Student: What is the target?

Tutor: It is the MerR-type helix-turn-helix domain of CueR, a transcriptional regulator from Vibrio cholerae serotype O1. The site is mostly helical, with both hydrophobic and charged side chains.

Student: The target sequence is: MNISQIAKLTSLTAKSIRLYEEKGLIIPPLRSESGYRTYTQQHVDDLLLIARCRRVGFSLDECKAMLTL

The starting binder, a nanobody, is: EVQLVESGGGVVQPGGSLRLSCAASGFTISRAIMYWYRQAAGIERELIASILSTGSIKYVDSVKGRFTISRDNSENTMYLQMNSLRAEDTGLYYCASMILDRRRRGTLNEYWGQGTLVTVSS

Computed backbone of the complex, before any changes:
């Protein structure tokens, strides 16, 4: 799925999703032959967890620690 | 089957204390994100406290310093110690969980208890 689809599914902005990729909270998505980021169900699940964790006020470091367990 | 069962609600005077319990079955609470919510009549549910699988804890400002979330992994039970209770703390208190799937089942699941009533009145 593309960035617009995953942003809708997670209720996140594309900017936030790219920030979380940059900060290492999600694995980098593979690129299609056309160069577009291709997201998986694993990315959706991880982003939903991050979104919930962030909404309640935990830092990016705290959310990252939770995901690496 | 995942089940969450709250207990410990009751009627208490302002300034009093209550301890709520959330007994969990069907999963291990130390591997989940656990929450306490409350709902006053006519109002949306409010998240009040949360504990991550790592043990990190957050409270909303209105309860910070008065409420303490904890868990006993050997009893698979989460607690909410509520001190210095106020009339605005009156409501139905729910525990909830979000269960992490380390093996990538492809879905996240959120589970809720039935709630326990807390009434703070003089």
């Amino acid at each position: 799925m593309n960035i617009s689809q995953i942003a809708k599914l997670t209720s996140l902005t594309a900017k936030s999703i790219r920030l979380y990729e940059e900060k290492g909270l999600i694995i980098p998505p593979l690129r299609s032959e056309s160069g577009y980021r291709t997201y998986t169900q694993q990315h959706v699940d991880d982003l939903l967890l991050i979104a919930r964790c962030r909404r309640v006020g935990f830092s990016l470091d705290e959310c990252k620690a939770m995901l690496t367990l | 089957e995942v089940q969450l069962v709250e207990s410990g609600g009751g009627v208490v005077q302002p300034g009093g204390s209550l301890r709520l319990s959330c007994a969990a079955s069907g999963f291990t609470i130390s591997r989940a994100i656990m929450y306490w919510y409350r709902q006053a009549a006519g109002i949306e549910r409010e998240l009040i406290a949360s504990i991550l699988s790592t043990g990190s804890i957050k409270y909303v400002d209105s309860v910070k310093g008065r409420f303490t979330i904890s868990r006993d992994n050997s009893e698979n039970t989460m607690y909410l110690q509520m001190n210095s209770l106020r009339a605005e703390d009156t409501g139905l208190y729910y525990c909830a969980s979000m269960i992490l799937d380390r093996r990538r089942r492809g879905t996240l699941n959120e589970y809720w208890g039935q709630g326990t009533l807390v009434t703070v009145s003089s």

How should I read the results?

Tutor: All structures and outcomes here are computed, not measured. Numbering runs sequentially along each chain, not by an antibody scheme. Each variant is made from the incumbent, the best design so far, and compared with it.

Student: In the binder, Ser53 grazes target Met66 and Leu69, Arg102 hydrogen-bonds to that leucine's backbone, and Gly106's backbone bonds to target Gln41. Would Ser53Leu/Arg102Phe/Gly106Gln disrupt binding?

Tutor: Yes, predicted binding suffers. No reliable pose emerges, so the contacts cannot explain why.

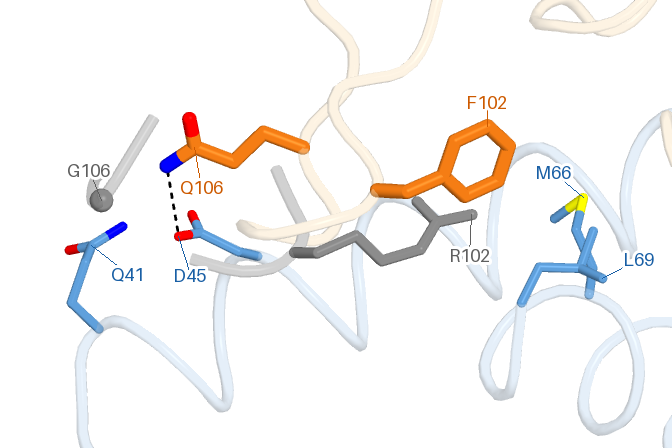
Arg102Phe and Gly106Gln, old side chains gray and new orange, with target Gln41, Asp45, Met66 and Leu69 in blue. In every panel, a dashed line is a polar contact in that particular model; the text counts only contacts that most of the models share.

Student: In CDR3, Leu100 touches target Leu49, and Arg104 target Gln42. How would Leu100Arg/Arg104Leu change the interaction?

Tutor: It likely wouldn't change predicted binding, so the incumbent stays. Arg100 forms a salt bridge with target Asp46 while Leu104 makes no lasting contact, perhaps an even trade.

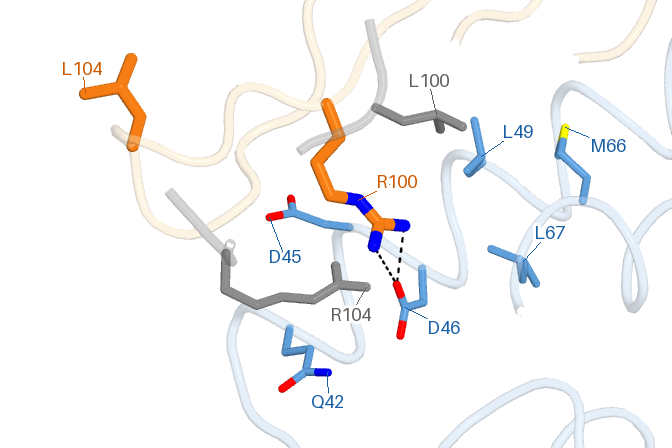
Leu100Arg/Arg104Leu with target Gln42, Asp46 and Leu49.

Student: CDR3's Thr107 only brushes target Asp45. Does Thr107Ser make the binder stickier?

Tutor: Yes, slightly stickier in the prediction, and it becomes the incumbent. Ser107's backbone hydrogen-bonds to that aspartate, possibly because shedding a methyl group lets the loop settle closer.

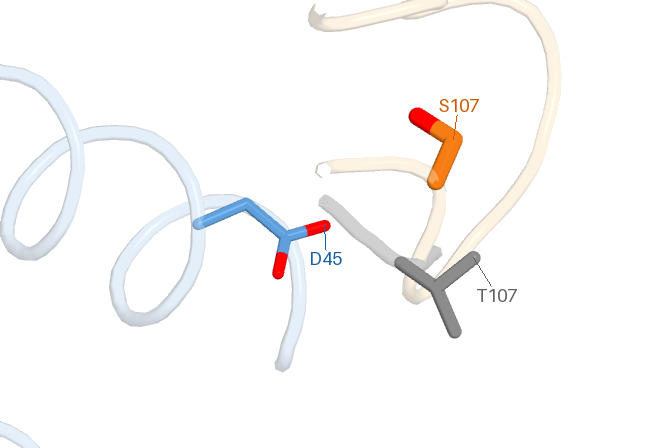
Thr107Ser with target Asp45.

Student: Next door, Leu108 rests on target Asp45 and Leu48. Would the Leu108Asn variant bind less well than the incumbent?

Tutor: No, it is predicted to bind about as well, though it isn't kept. Asn108 loses steady contact, and binder Glu110 loses its salt bridge to target Arg52. New contacts with target Cys53, Val56 and Gly57 may compensate.

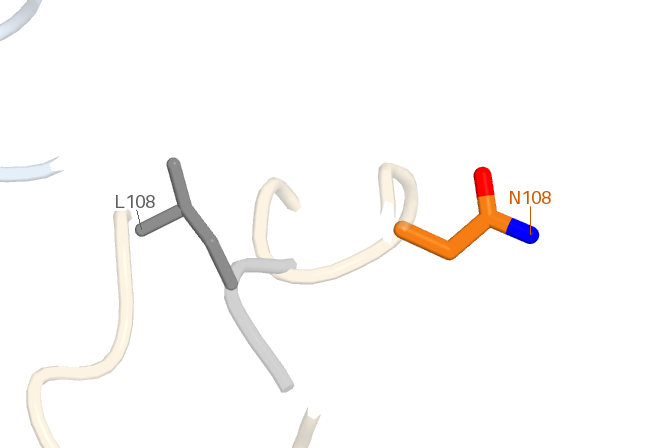
Leu108Asn, with the old binder overlaid on the new pose and no target residue near enough to draw.

Student: CDR2's Leu52 nestles against target Cys53, Phe58, Glu62 and Met66. Would Leu52Val disrupt binding?

Tutor: Yes, modelled binding weakens. Valine retains only target Phe58 and Met66, and is probably too short to span the patch.

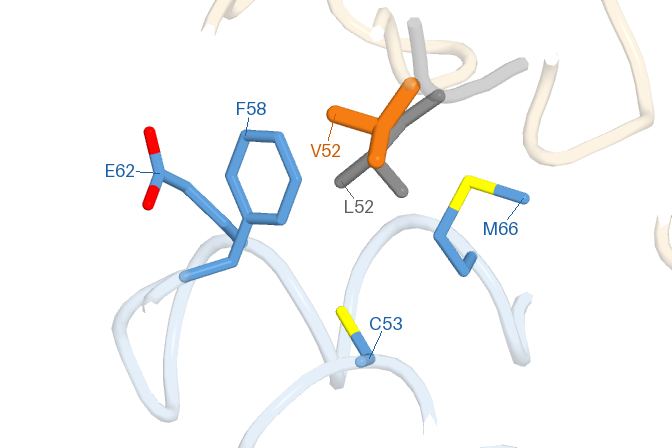
Leu52Val with target Cys53, Phe58, Glu62 and Met66.

Student: How would Leu52Met/Met98Trp/Leu100His change the interaction? Besides that leucine, it replaces CDR3's Met98, on target Leu49 and Arg52, and Leu100, on target Asp45 and Leu49.

Tutor: It is predicted to weaken it, leaving no dependable pose. Tryptophan may crowd the helix, but no single mutation can be blamed.

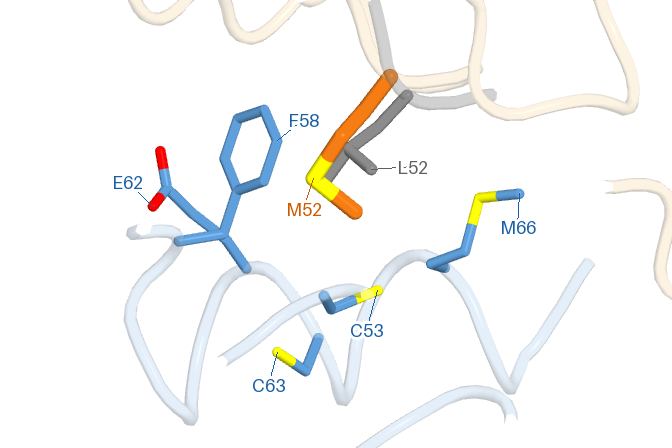
Leu52Met with target Cys53, Phe58, Glu62 and Met66.

Student: Does Ser50Ile/Ser53His/Met98Tyr make it stickier? In CDR2, Ser50 touches target Phe58 and Ser53 skims target Met66 and Leu69; Met98 lies on target Leu49 and Arg52.

Tutor: No, less sticky, as modelled. Ile50 keeps its contact and His53 packs more closely, but Tyr98 retains only target Leu49. Binder Leu52 also loses target Cys53 and Glu62, suggesting that the added bulk shifts the fit.

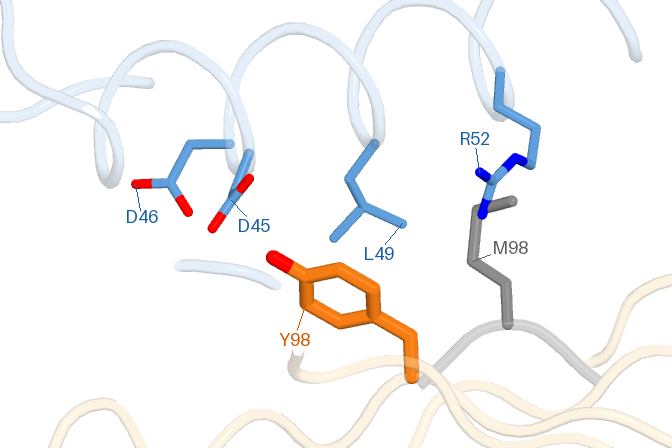
Met98Tyr with target Leu49 and Arg52.

Student: Binder Arg102 now pairs with target Asp46 and bonds to the backbone of target Leu67. Gly106's backbone bonds to target Asp45, and Leu52 holds its usual patch. Would Leu52Met/Arg102His/Gly106Leu bind less well?

Tutor: Yes, far less well by prediction, with no trustworthy pose. Losing arginine's charge or glycine's flexibility could matter, but that is conjecture.

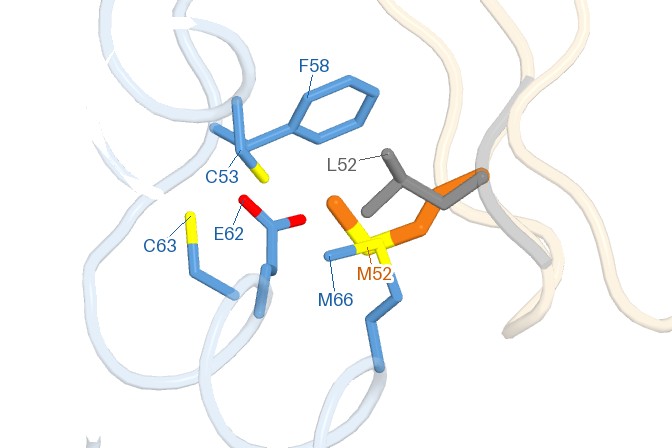
Leu52Met with target Cys53, Phe58, Glu62 and Met66.

Student: CDR3's Glu110 forms a salt bridge with target Arg52. Would Glu110Trp disrupt binding?

Tutor: Yes, computed binding is weaker. Tryptophan lies against the arginine but cannot balance its charge, and binder Leu100 slips off target Leu49. Both may contribute.

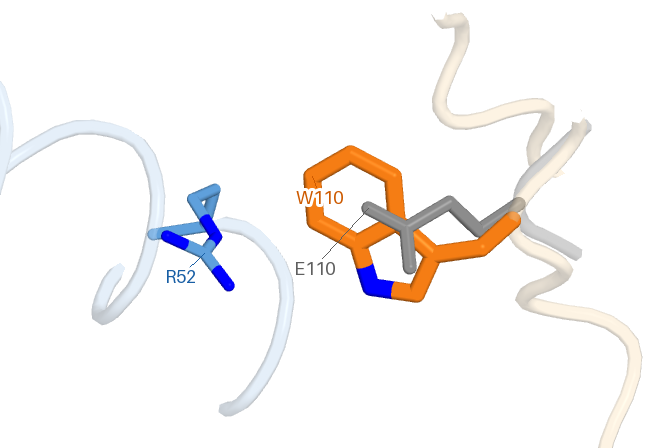
Glu110Trp with target Arg52.

Student: In CDR2, Thr54 touches target Ala65, Met66 and Leu69, and Ser56 target Phe58. How would Thr54Gln/Ser56Phe change the interaction?

Tutor: The prediction is that it would weaken it. Phe56 adds target Glu62, but Gln54 loses target Met66, binder Ser50 leaves target Phe58, and Arg102's salt bridge breaks. The larger residues may displace the binder.

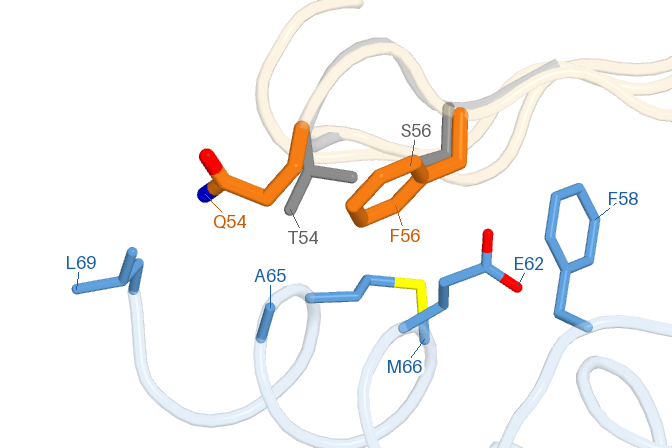
Thr54Gln/Ser56Phe with target Phe58, Glu62, Ala65, Met66 and Leu69.

Student: Does Met98Leu/Leu100Ile/Gly106Pro make it stickier? Met98 meets target Leu49 and Arg52, Leu100 meets target Asp45 and Leu49, and Gly106's backbone bonds to that aspartate.

Tutor: Yes, it is predicted to be stickier, and all three carry forward. Leu98 keeps methionine's partners, Ile100 touches target Leu49 and Met66, and Pro106 rests on target Asp45. Branched side chains may fit this hydrophobic surface more snugly, while proline may stiffen the loop.

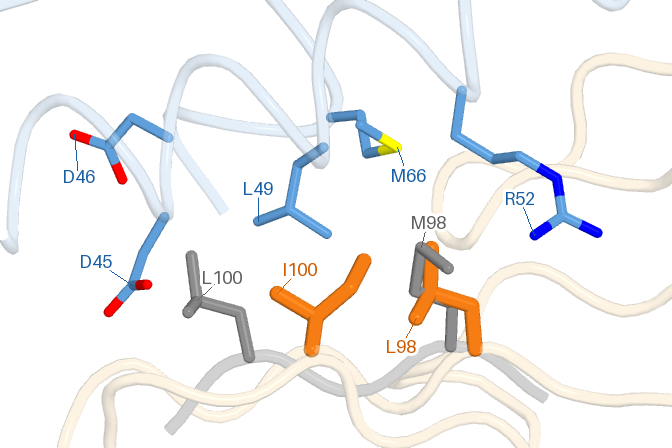
Leu100Ile and Met98Leu with target Asp45, Leu49, Arg52 and Met66.

Student: Binder Ser56 touches target Phe58, while Ser107 now has no stable partner. Would Ser56Phe/Ser107His bind less well than this incumbent?

Tutor: Yes, less well, as computed. Phe56 adds target Glu62, and His107 touches target Gln41 and hydrogen-bonds to target Asp45. But binder Leu98 and Ile100 each lose a hydrophobic contact and Arg102 its salt bridge, which probably outweighs the gains.

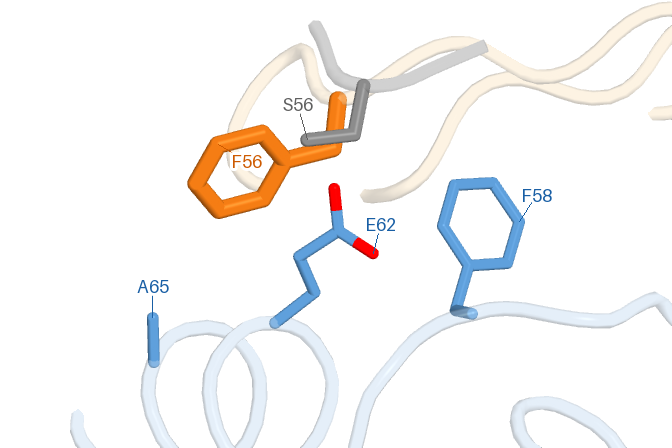
Ser56Phe with target Phe58, Glu62 and Ala65.

Student: Would Thr54Phe/Arg102Ile/Arg105His disrupt binding? Thr54 sits on target Ala65 and Met66, Arg102 pairs with target Asp46, and CDR3's Arg105 touches target Asp45.

Tutor: Yes, predicted binding is severely disrupted, and the pose is uncertain. Removing two positive charges beside acidic residues could hurt, as could phenylalanine's bulk.

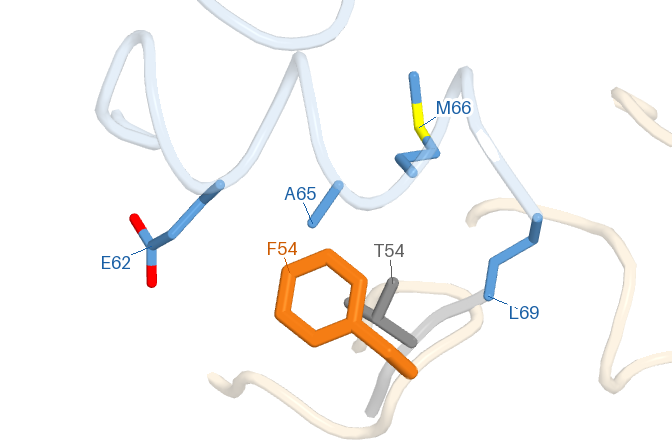
Thr54Phe with target Ala65, Met66 and Leu69.

Student: Binder Leu98 contacts target Leu49 and Arg52, Ile100 target Leu49 and Met66, and Pro106 target Asp45. How would Leu98Met/Ile100Leu/Pro106Ser change the interaction?

Tutor: It is expected to weaken it. Met98 keeps the same partners, but Leu100 touches only target Asp45, Ser106 disengages, and Arg102 loses its salt bridge. The loop may be less well seated.

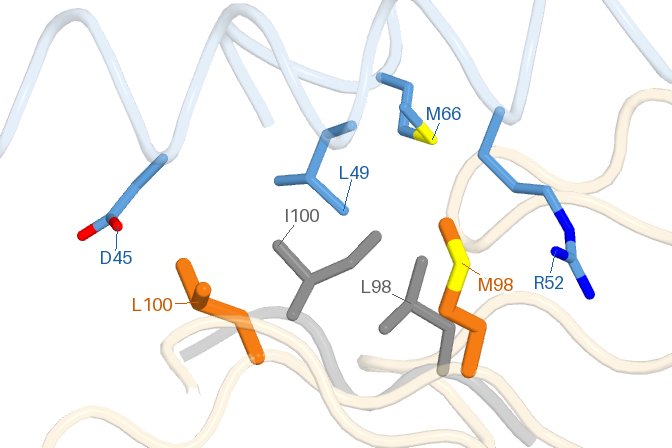
Leu98Met and Ile100Leu with target Asp45, Leu49, Arg52 and Met66.

Student: Does Pro106Gly alone, removing the ring that rests on target Asp45, make it stickier?

Tutor: No, it is modelled as less sticky. Glycine scarcely reaches target Gln41 and Asp45, while binder Leu98 loses target Leu49 and Ile100 loses target Met66. That supports the idea that proline organizes the loop.

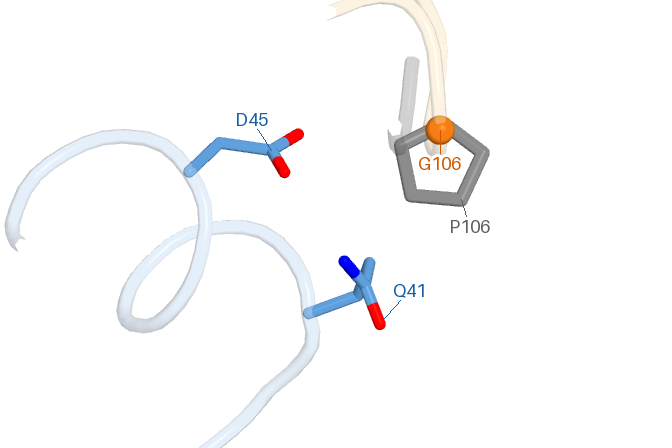
Pro106Gly with target Gln41 and Asp45.

Student: With Pro106 on target Asp45 and Glu110 paired with target Arg52, would Pro106Ser/Glu110Ala bind less well?

Tutor: Yes, predicted binding is far poorer, with no convincing pose. Losing loop rigidity and a charge pair together is a plausible cause.

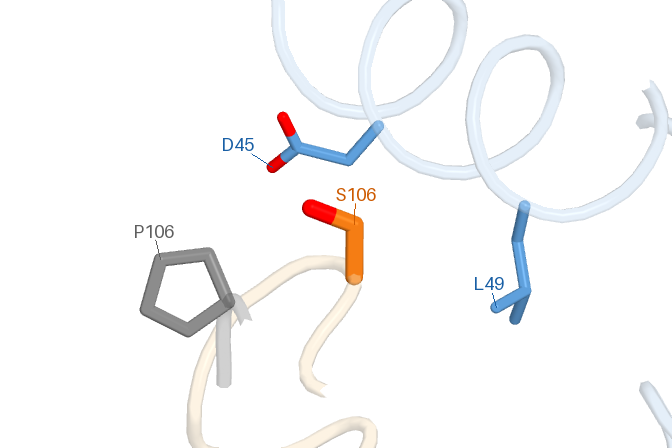
Pro106Ser with target Asp45 and Leu49, the old binder overlaid on the new pose.

Student: CDR1's Arg31 has no steady partner, Ser53 grazes target Met66 and Leu69, and Leu98 touches target Leu49 and Arg52. Would Arg31Glu/Ser53Pro/Leu98Met disrupt binding?

Tutor: Yes, though only slightly in the prediction. Glu31 stays unengaged and Met98 keeps both contacts. Pro53 packs against target Met66 and Leu69, but binder Leu52 and Thr54 lose that methionine, perhaps cancelling the gain.

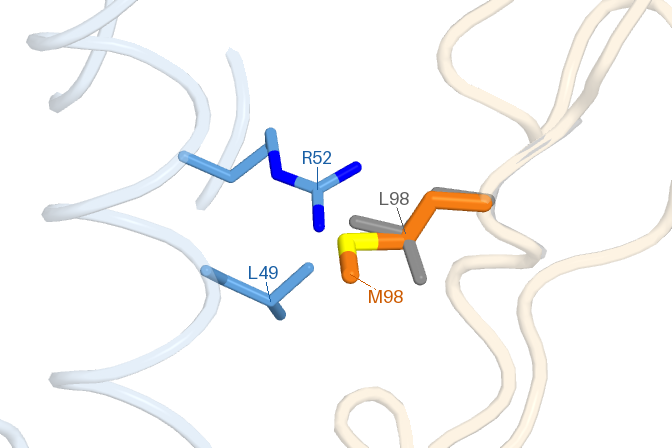
Leu98Met with target Leu49 and Arg52.

Student: How would Leu98Met by itself, at that contact with target Leu49 and Arg52, change the interaction?

Tutor: It would weaken the modelled interaction. Its partners are unchanged, so they don't explain the result; leucine's less flexible shape may simply fit better.

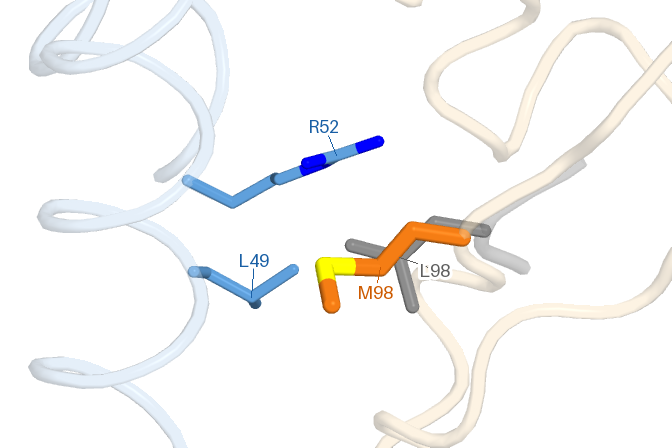
Leu98Met alone with target Leu49 and Arg52.

Student: Neither Ile99 nor Arg103, both in CDR3, consistently touches the target. Would Ile99Tyr/Arg103Ser bind less well?

Tutor: No, it is predicted to bind better and becomes the incumbent. Neither new residue makes steady contact either. Elsewhere, binder Ile33 gains target Leu49, and Ile100 and Ser107 engage target Asp45, although Ile100 leaves target Met66 and Lys58 leaves target Gly57. An indirect effect on loop shape is possible, and neither mutation can be credited alone.

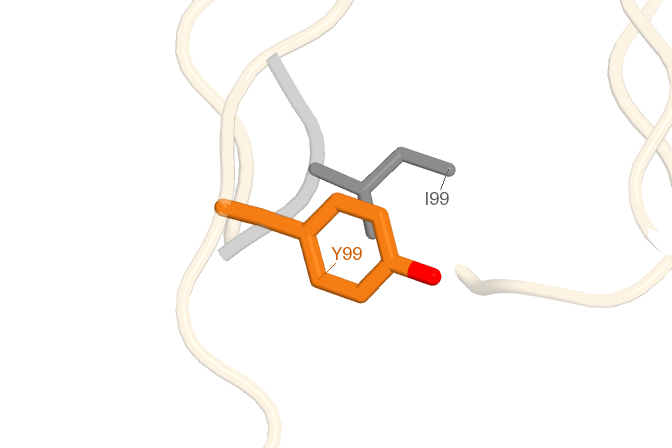
Ile99Tyr, with no target residue near enough to draw.

Student: Which design is best overall?

Tutor: That one, carrying Met98Leu/Ile99Tyr/Leu100Ile/Arg103Ser/Gly106Pro/Thr107Ser. It is predicted to bind far better than the start, with moderate confidence in its interface.

Its sequence is: EVQLVESGGGVVQPGGSLRLSCAASGFTISRAIMYWYRQAAGIERELIASILSTGSIKYVDSVKGRFTISRDNSENTMYLQMNSLRAEDTGLYYCASLYIDRSRRPSLNEYWGQGTLVTVSS

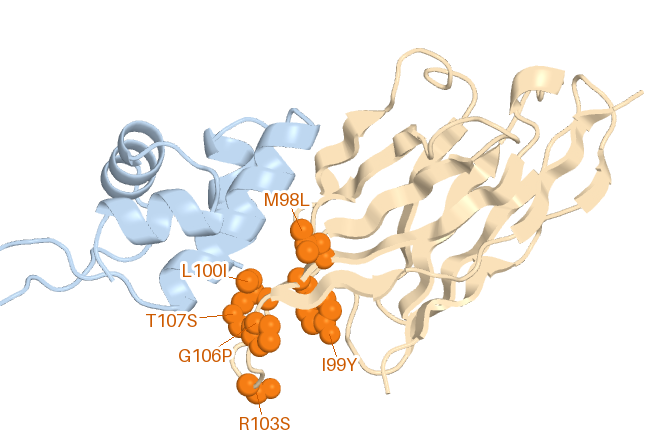
The final complex, target pale blue and binder pale orange, with side chains that differ from the start as orange spheres.

Student: So what does this target want from a binder?

Tutor: The predictions favor compact hydrophobic side chains on two patches. Binder Leu52 spans the one around target Phe58 and Met66, flanked by small Ser50, Thr54 and Ser56. Binder Leu98 and Ile100 cover the one around target Leu49, joined by Ile33 and Leu108, though position 108 tolerates asparagine.

They also favor Pro106 and Ser107 beside target Asp45, and complementary charges: binder Arg102 for target Asp46, and Glu110 for target Arg52. The charges are less certain, since Arg102 is never mutated alone and one variant loses Glu110's bridge without evident cost. Binder Tyr99 and Ser103 help as a pair, apparently indirectly.

The predictions argue against shortening binder Leu52, returning to methionine at 98 or glycine at 106, putting tryptophan at 110, and combinations that load CDR2 with bulky side chains, whose new contacts tend to come at the expense of existing ones.